# Interface changes in a minibinder for cytokinin riboside 5'-monophosphate phosphoribohydrolase

The target is cytokinin riboside 5'-monophosphate phosphoribohydrolase from Actinomycetota.

Target sequence: MRIAVYCSASSSIDQKYLDLAFDIGVAIANVGADLVWGGGQISMMGAAAKGARERGAKTFGVIPEKLVTVEFEDPEATEMFIVSNMRTRKAKIEELADAFIMLPGGIGTLEEFFEIWVGRKLGYHSKPVVVCDPYGTFALLRSALDYLSDEEFIGANPNELVAWCSDIPSTILACTK

Starting minibinder: NEELEEVDEKIRRQAEKIAEMLEKLYEMEEEIEEAMEEGEDEEAEELDEEYREAMREFVELIEVLVALLEEKMELEQQ

In silico complex, binder last:
């Protein structure tokens, strides 16, 4: 079983998010799963891979050629898939993984959330998408999306297409069902 | 209350912009997926770059909506 982790690559991220990424990597390994991730060593990406590897999980990275130097490609990956662009990175991660965990940790994570949600809404995949939000980072976003749905401006509520979890054990359980 | 009515109108207009942009994002994703299925990798990459810019704009629209909803809550507590 392989679990993908989507997280921030920002160099200026609060330590609690780095710790969360590391602990998610540990938890993936502890249930006998392997990690799929963006292939980099920076920020939360590096922390998740380190946590998984430290507990004996295999790590499968997917990194676009143009980002190899920017994200510092991880030489300790079990296997590294170098792809041509961001769209092929997305497609390869979705091919490799059986479930997806999204972590908070920066402004760019909102863009990633909606990119994954659009693909799921349109039916391009149906694998579990789980958001691990122990700090309530997405609380205001969730209320805005509820408003849009409740007032019928949009036809589907993004909050309902993912599993929202507030701790790591429940996050892993939602991935393995 | 006039202030609440003004905020409510801004919220409604913002929500309409968001709904319209979301439909554009759906259309763009389908175009990208079609191009990839047809083996048009260079076209798919160009469309994906436009999609990512549109997604950034969409997230900005959502953040404005969040701010307007917070403003409404503050006015309701006066």
């Amino acid at each position: 079983m392989r679990i993908a982790v989507y997280c921030s690559a920002s160099s200026s991220i609060d330590q609690k998010y780095l710790d969360l990424a590391f602990d998610i990597g540990v938890a993936i390994a502890n249930v006998g799963a392997d990690l799929v991730w963006g292939g980099g060593q920076i920020s939360m990406m590096g922390a998740a891979a380190k946590g998984a590897r430290e507990r004996g999980a295999k790590t499968f990275g997917v990194i676009p050629e143009k980002l190899v130097t920017v994200e510092f490609e991880d030489p300790e990956a079990t296997e590294m898939f170098i792809v041509s662009n961001m769209r092929t990175r997305k497609a390869k991660i979705e091919e490799l993984a059986d479930a997806f965990i999204m972590l908070p940790g920066g402004i760019g994570t909102l863009e990633e959330f909606f990119e994954i949600w659009v693909g799921r809404k349109l039916g391009y995949h149906s694998k579990p998408v789980v958001v691990c939000d122990p700090y309530g980072t997405f609380a205001l976003l969730r209320s805005a999306l509820d408003y849009l749905s409740d007032e019928e401006f949009i036809g589907a509520n993004p909050n309902e297409l993912v599993a929202w979890c507030s701790d790591i054990p429940s996050t892993i359980l939602a991935c393995t069902k | 209350n006039e202030e609440l009515e003004e905020v409510d109108e801004k919220i409604r207009r913002q929500a309409e912009k968001i709904a319209e942009m979301l439909e554009k994002l759906y259309e763009m994703e389908e175009e990208i997926e079609e191009a990839m299925e047809e083996g048009e990798d260079e076209e798919a990459e160009e469309l994906d770059e436009e999609y990512r810019e549109a997604m950034r704009e969409f997230v900005e629209l959502i953040e404005v909506l969040v701010a307007l909803l917070e403003e409404k809550m503050e006015l309701e507590q006066q």

All structures and binding effects described here are computed predictions, and none has been measured in an experiment.

1. The first variant changes binder Leu22 to Ala and Phe58 to Val. Leu22, on the binder's first helix, rests against target Trp117 and Ile154, while Phe58, on the second, meets target Phe114. Together the changes are predicted to worsen binding greatly. No reliable bound arrangement emerges, possibly because the shorter side chains leave too little hydrophobic surface to seat the helices. The starting design remains the current lead.

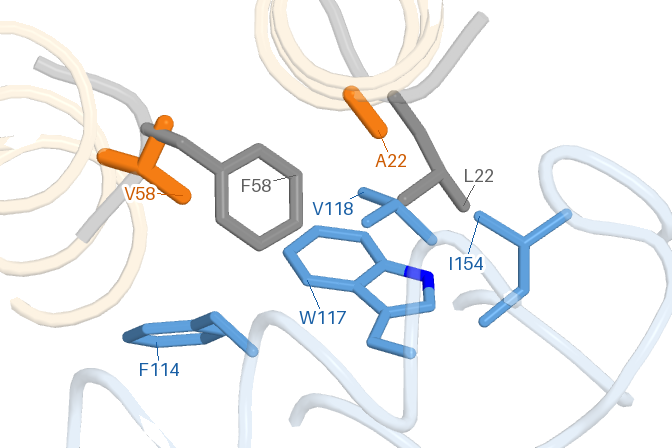
Binder Leu22 to Ala and Phe58 to Val, with old side chains in gray, new ones in orange, and target Phe114, Trp117, Val118 and Ile154 in blue. Throughout, dashed lines are the polar contacts of just the one model drawn; the text goes by what most predictions agree on, which may be fewer bonds.

2. This variant changes Glu16 to Val, Glu33 to Phe, Phe58 to Tyr and Glu70 to Ile. Binder Glu33 forms a salt bridge with target Arg87 and touches Tyr124; the other three meet target Phe153, Phe114 and Leu140, respectively. In models of the complex, the variant binds far less favorably than the current lead. Its placement is too uncertain for contacts to explain the loss, and it is dropped.

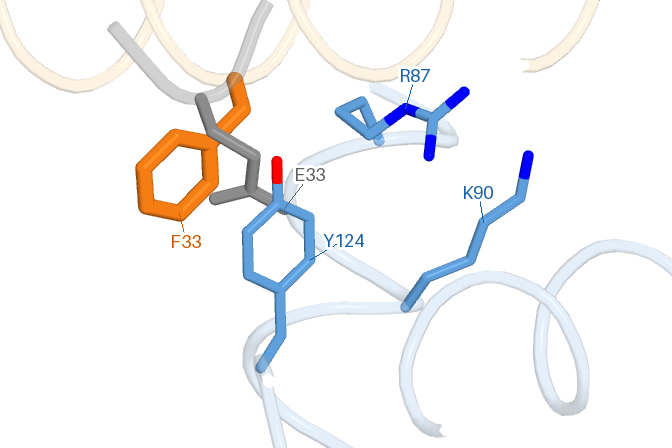
Binder Glu33 to Phe, with target Arg87, Lys90 and Tyr124.

3. Glu33 to Arg and Glu70 to Arg reverse two binder charges, one beside target Arg87 and Tyr124, the other against target Leu140. Compared with the current lead, the pair is predicted to make a better binder. Arg33 keeps the Tyr124 contact and forms a salt bridge with target Glu94, while Arg70 only grazes Leu140. The new bridge may outweigh repulsion from nearby Arg87, although neither change is tested alone. Both are carried forward.

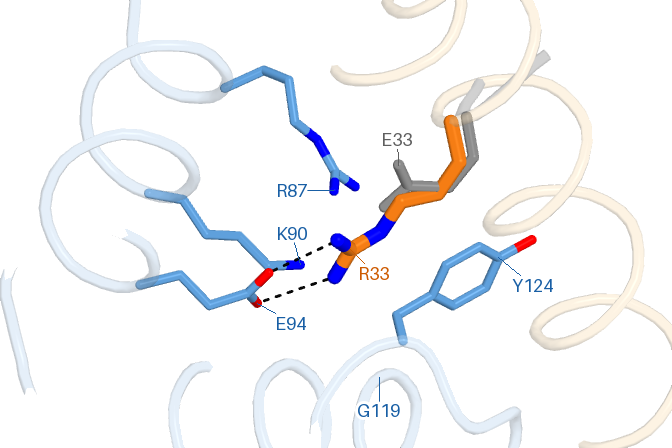
Binder Glu33 to Arg, with target Arg87, Lys90, Glu94 and Tyr124.

4. The changes are Ala19 to Gly, Glu30 to Ile, Ile32 to Val and Glu53 to Thr. Ala19 meets target Phe153, Glu30 skims target Leu122 and Tyr124, Ile32 lies against target Arg87, and Glu53 has no lasting contact. The predicted affinity exceeds that of the current lead. Ile30 settles onto Leu122, Val32 stays against Arg87, Gly19 makes only faint contact and Thr53 remains unengaged. Elsewhere, binder Tyr26 trades packing against target Trp117 for a hydrogen bond, and binder Ile62 reaches target Phe114. A better hydrophobic match at Leu122 may help, but the credit belongs to the set. All four changes join the current lead.

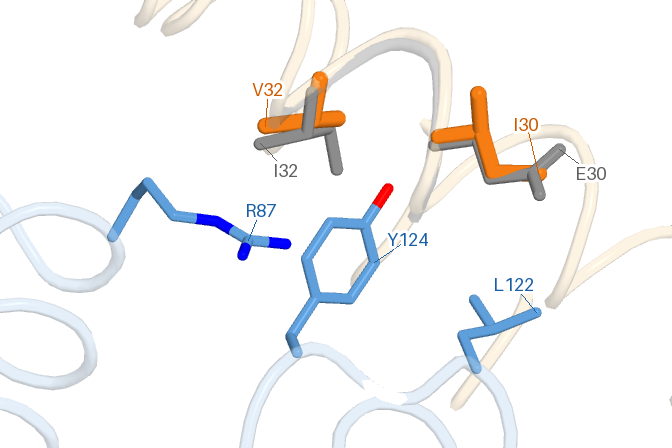
Binder Glu30 to Ile and Ile32 to Val, with target Arg87, Leu122 and Tyr124.

5. Glu16 to Ser, Val32 to Lys, Phe58 to Met and Arg70 to Asp alter binder residues touching target Phe153, Arg87, Phe114 and, faintly, Leu140. With these applied, modelled binding is sharply reduced. Lys32 pairs with target Glu115 but sits near target Lys90, and binder Glu29 loses its salt bridges to Arg87 and Lys90. The added positive charge may disrupt this network. The current lead stands.

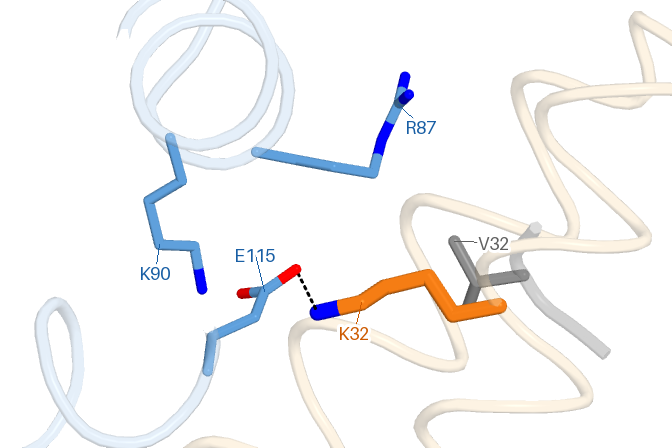
Binder Val32 to Lys, with target Arg87, Lys90 and Glu115.

6. Consider Ala15 to Gly and Glu16 to Lys, at neighboring first-helix positions that both touch target Phe153. The pair is predicted to leave binding about the same. Lys16 keeps that contact, while Gly15 only brushes target Leu148 and Phe153. The ring probably meets the carbon stem at position 16, which either charged residue can supply. Neither change is kept.

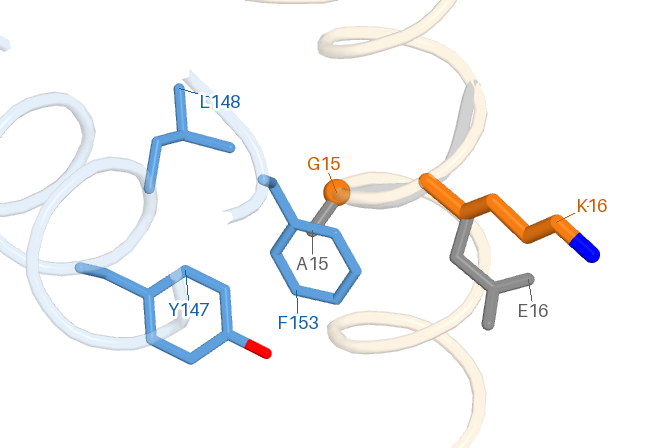
Binder Ala15 to Gly and Glu16 to Lys, with target Tyr147, Leu148 and Phe153.

7. This variant changes Ile11 to Leu and Arg33 to Leu. Ile11 sits against target Tyr147, while Arg33 bridges to target Glu94 and touches Tyr124. In the modelled complex, it binds less favorably than the current lead. Both leucines keep the tyrosine contacts, but the Glu94 bridge disappears, as does binder Tyr26's hydrogen bond to target Trp117. Hydrophobic contact seems not to replace these polar interactions, and the variant is set aside.

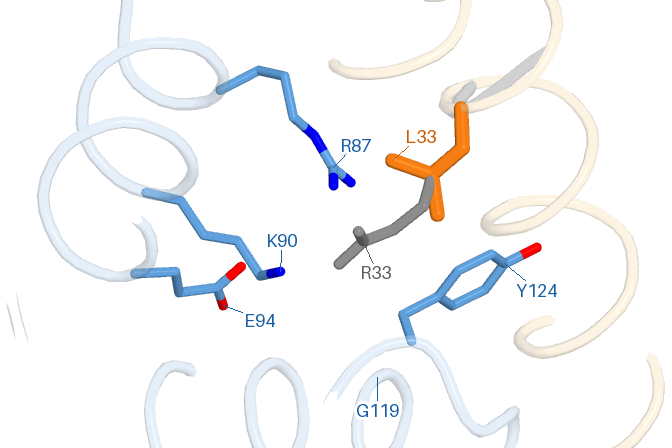
Binder Arg33 to Leu, with target Arg87, Lys90, Glu94 and Tyr124.

8. Ala15 to Gly returns, now with Glu46 to Ala. Ala15 touches target Phe153, and Glu46, on the second helix, has no stable partner on the target. Against the current lead, the binder is predicted to be essentially unchanged. Gly15 again makes only glancing contacts, and Ala46 gains no steady one. Together with variant 6, this suggests that the Ala15 methyl group contributes little. The current lead is retained.

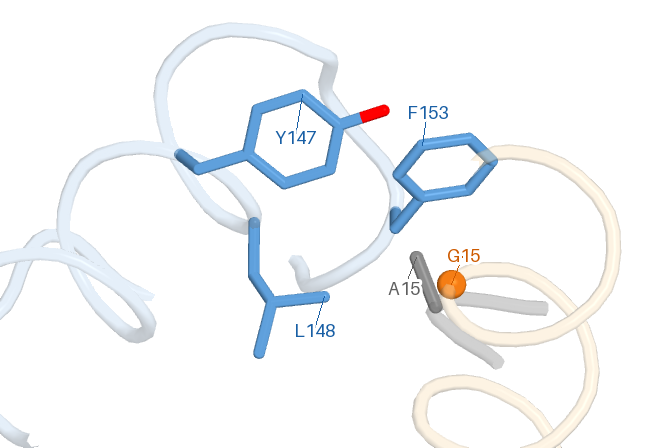
Binder Ala15 to Gly, with target Tyr147, Leu148 and Phe153.

9. Met36 to Gln and Ile62 to Phe replace binder residues lying against target Arg87 and Phe114, respectively. The computed affinity trails that of the current lead. Gln36 still meets Arg87, and Phe62 reaches beyond Phe114 to target Leu141, Ala144, Leu145 and Leu148, yet binder Tyr26 loses its hydrogen bond. The larger ring may disturb the fit elsewhere, although Gln36 could also be responsible. Neither change is adopted.

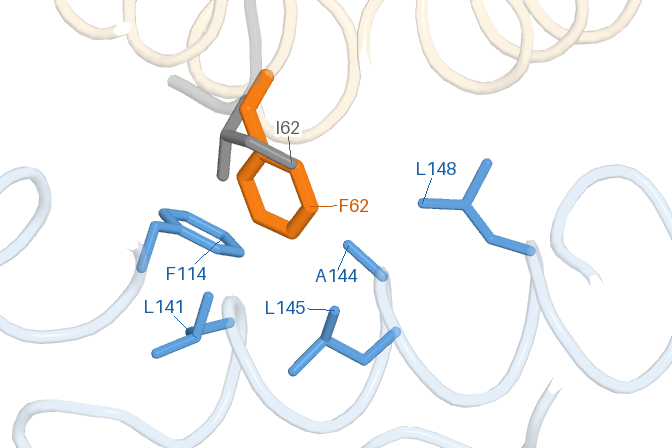
Binder Ile62 to Phe, with target Phe114, Leu141, Ala144, Leu145 and Leu148.

10. The changes are Glu16 to His, Leu22 to Glu, Met36 to Ile and Asp48 to Thr. Glu16 touches target Phe153 and Leu22 target Ile154; Met36 and Asp48 both meet target Arg87, the aspartate through a salt bridge. With all four applied, predicted binding is greatly reduced. The binder shifts, Glu22 hydrogen-bonds to the backbone of target Gly155 and Ala156, and Ile36 and Thr48 land on target Tyr124. Losing the hold on Arg87 while adding charge at a hydrophobic contact plausibly unseats it. The variant is dropped.

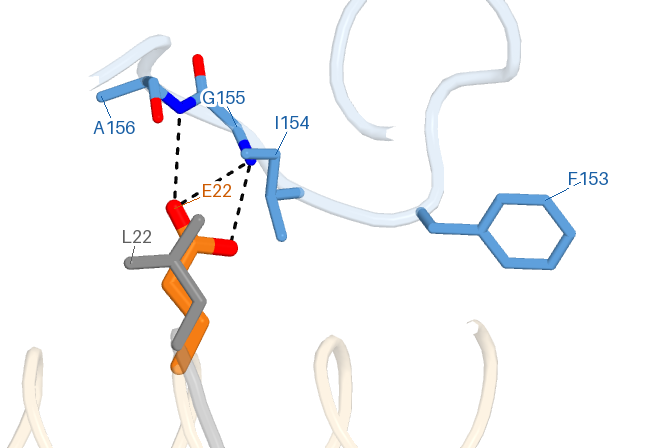
Binder Leu22 to Glu, with the old binder laid onto the new pose beside target Phe153, Ile154, Gly155 and Ala156.

11. This variant combines Ile11 to Glu, Arg33 to Met, Glu45 to Met and Val59 to Ile. Their old partners on the target are, in order, Tyr147, Glu94 with Tyr124, Asn85 (marginally), and Leu110 with Glu111. The combination is expected to worsen binding. Ile59 adds contact with target Phe114, but Glu11 hardly reaches Tyr147, and Met33 keeps only Tyr124. As in variant 7, the missing Glu94 bridge is a likely contributor. Nothing is carried forward.

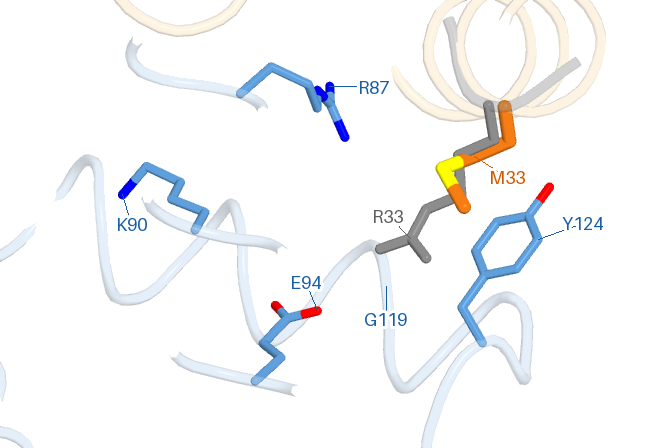
Binder Arg33 to Met, with target Arg87, Lys90, Glu94 and Tyr124.

12. The changes are Ile11 to Tyr, Glu16 to Ile, Leu25 to Ala and Glu45 to Ser. The first two positions rest on target Tyr147 and Phe153, and the others skim target Val118 and Asn85. In the computed complex, the variant binds less favorably than the current lead. Tyr11 and Ile16 keep their partners, but Ala25 loses touch, and both the Tyr26 hydrogen bond and binder Ile62's contact with target Phe114 vanish. The contacts single out no one change as the cause. The current lead holds.

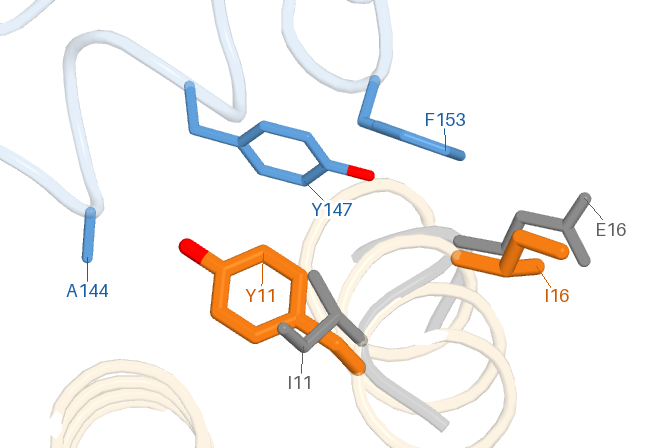
Binder Ile11 to Tyr and Glu16 to Ile, with target Ala144, Tyr147 and Phe153.

13. Ile11 to Tyr now accompanies Glu29 to Trp, Arg33 to Thr and Ile62 to Tyr. Glu29 bridges to target Arg87 and Lys90, Arg33 bridges to target Glu94, and the isoleucines meet target Tyr147 and Phe114. Against the current lead, the set is predicted to make a much poorer binder. No dependable complex emerges, so the explanation is tentative: removing these bridges while adding aromatic bulk may spoil both charge pairing and fit. The variant is discarded.

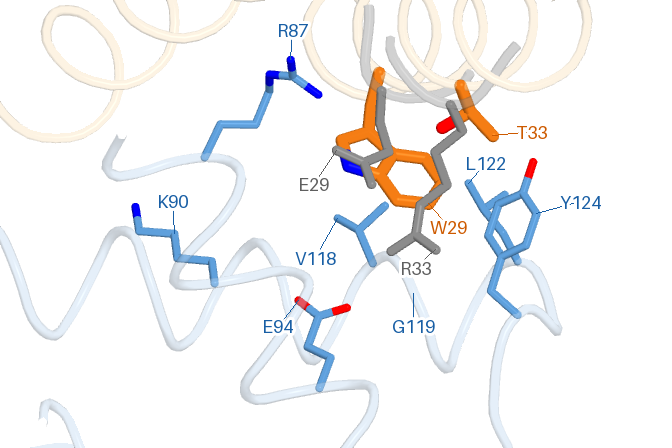
Binder Glu29 to Trp and Arg33 to Thr, with target Arg87, Lys90, Glu94, Leu122 and Tyr124.

14. The changes are Arg12 to Ile, Ile18 to Glu, Tyr51 to Glu and Met73 to Asn. Arg12 meets target Phe153 and Ile18 target Leu148; Tyr51 grazes target Arg87, Lys90, Glu115 and Val118, and Met73 grazes target Leu140. The modelled affinity falls short of the current lead's. Ile12 and Glu18 keep their partners and Glu51 bridges to Arg87, but the binder moves, taking its Glu29 away from Lys90 and close to Glu115. That repulsion, along with a carboxylate against Leu148, may outweigh the new bridge. The changes are not kept.

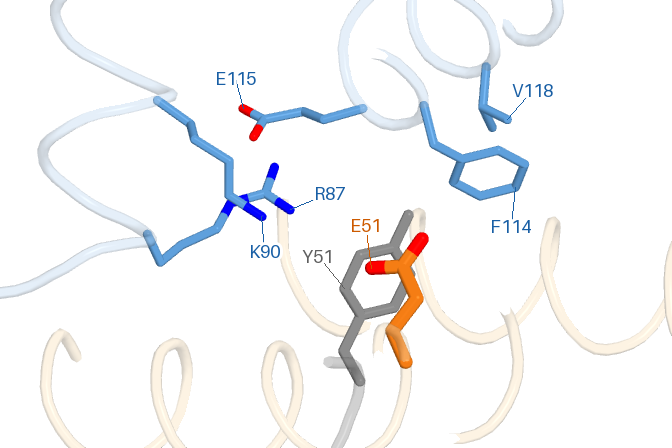
Binder Tyr51 to Glu, with target Arg87, Lys90, Phe114, Glu115 and Val118.

15. Met55 to Tyr and Val59 to Leu enlarge two second-helix residues. Met55 nestles among target Glu111, Phe114 and Glu115, and Val59 meets target Leu110 and Glu111. With both applied, binding is expected to drop steeply. Tyr55 adds hydrogen bonds to the target backbone and Leu59 reaches Phe114, but binder Tyr26 loses its hydrogen bond and binder Glu29 its bridge to target Lys90. Extra bulk here may compromise the seating of the first helix. The current lead stays.

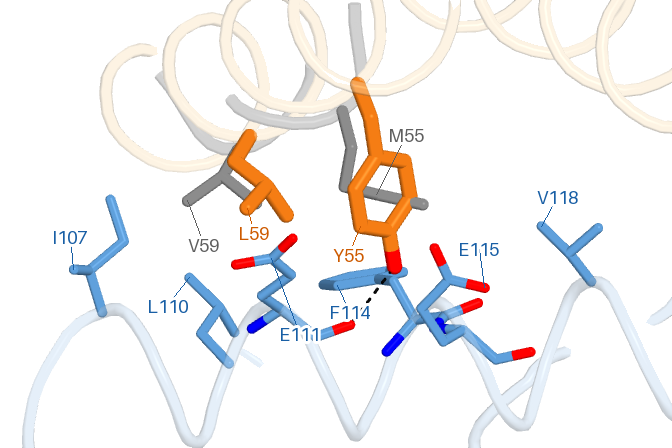
Binder Met55 to Tyr and Val59 to Leu, with target Leu110, Glu111, Phe114 and Glu115.

16. Consider Ile11 to His, Leu22 to Phe, Met55 to His and Leu69 to Trp, at binder positions facing target Tyr147, Ile154, the patch around Phe114, and Ala144, respectively. Together they are predicted to worsen binding severely. The binder cannot be placed with confidence, so contacts offer no explanation, though rigid rings may fit poorly where aliphatic chains sat. None of the changes is retained.

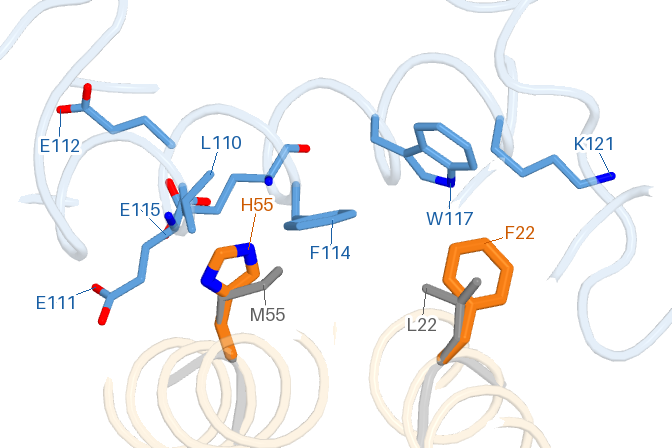
Binder Met55 to His and Leu22 to Phe, with the variant laid onto the earlier design's pose beside target Glu111, Phe114, Glu115 and Trp117.

17. This variant changes Met36 to Arg, Glu45 to Arg, Met55 to Asn and Arg56 to Gln. Met36 lies against target Arg87, Glu45 skims target Asn85, Met55 covers target Glu111, Phe114 and Glu115, and Arg56 touches Glu111. In models of the complex, it binds far less favorably than the current lead. Gln56 keeps its contact, but Arg36 brings positive charge close to Arg87, and Asn55 offers only a hydrogen bond to the Glu111 backbone. Repulsion and lost packing are both plausible causes, and the variant is dropped.

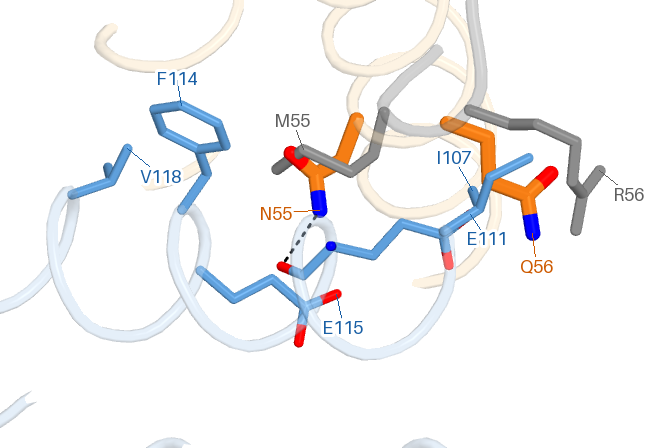
Binder Met55 to Asn and Arg56 to Gln, with target Ile107, Glu111, Phe114 and Glu115.

The best design overall is variant 4, which carries Ala19 to Gly, Glu30 to Ile, Ile32 to Val, Glu33 to Arg, Glu53 to Thr and Glu70 to Arg. It is predicted to bind better than the starting design, and its interface is modelled with confidence.

Final sequence: NEELEEVDEKIRRQAEKIGEMLEKLYEMEIEVREAMEEGEDEEAEELDEEYRTAMREFVELIEVLVALLREKMELEQQ

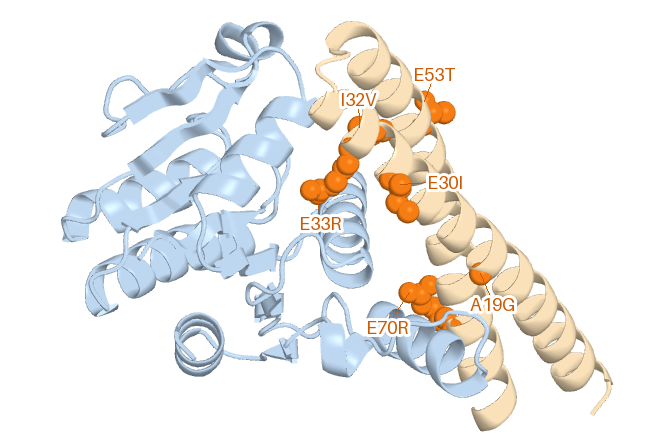
The whole final complex, with the target in pale blue, the binder in pale orange and the side chains that differ from the start as orange spheres.

The predictions favor a binder with a close-fitting hydrophobic face. On the first helix, Ile11, Ile18, Leu22 and Ile30 cover target Tyr147, Leu148, Ile154 and Leu122. On the second, Met55, Phe58 and Ile62 gather around target Phe114, while Leu65, Val66 and Leu69 cover target Leu140, Ala144 and Leu148. Binder Tyr26 hydrogen-bonds to target Trp117. Every poorer variant of the final design that can be placed loses this bond, so it may mark good seating.

The predictions also favor a particular charge pattern: acidic side chains at binder positions 29 and 48 for the target's Arg87 and Lys90 patch, arginine at 33 for target Glu94, and uncharged, hydrophobic residues at 32 and 36. Positions 15, 16 and 46 appear more tolerant.

Because the changes always come in groups, advice on any single position is an inference. Within that limit, the predictions disfavor positive charge at 32 or 36, acidic residues at 11, 18 or 22, shrinking 22 and 58 together, aromatic rings at 62, and replacing Met55 with a ring or a short polar side chain. A new contact appears to be of little value when it displaces those already holding the two helices on the target.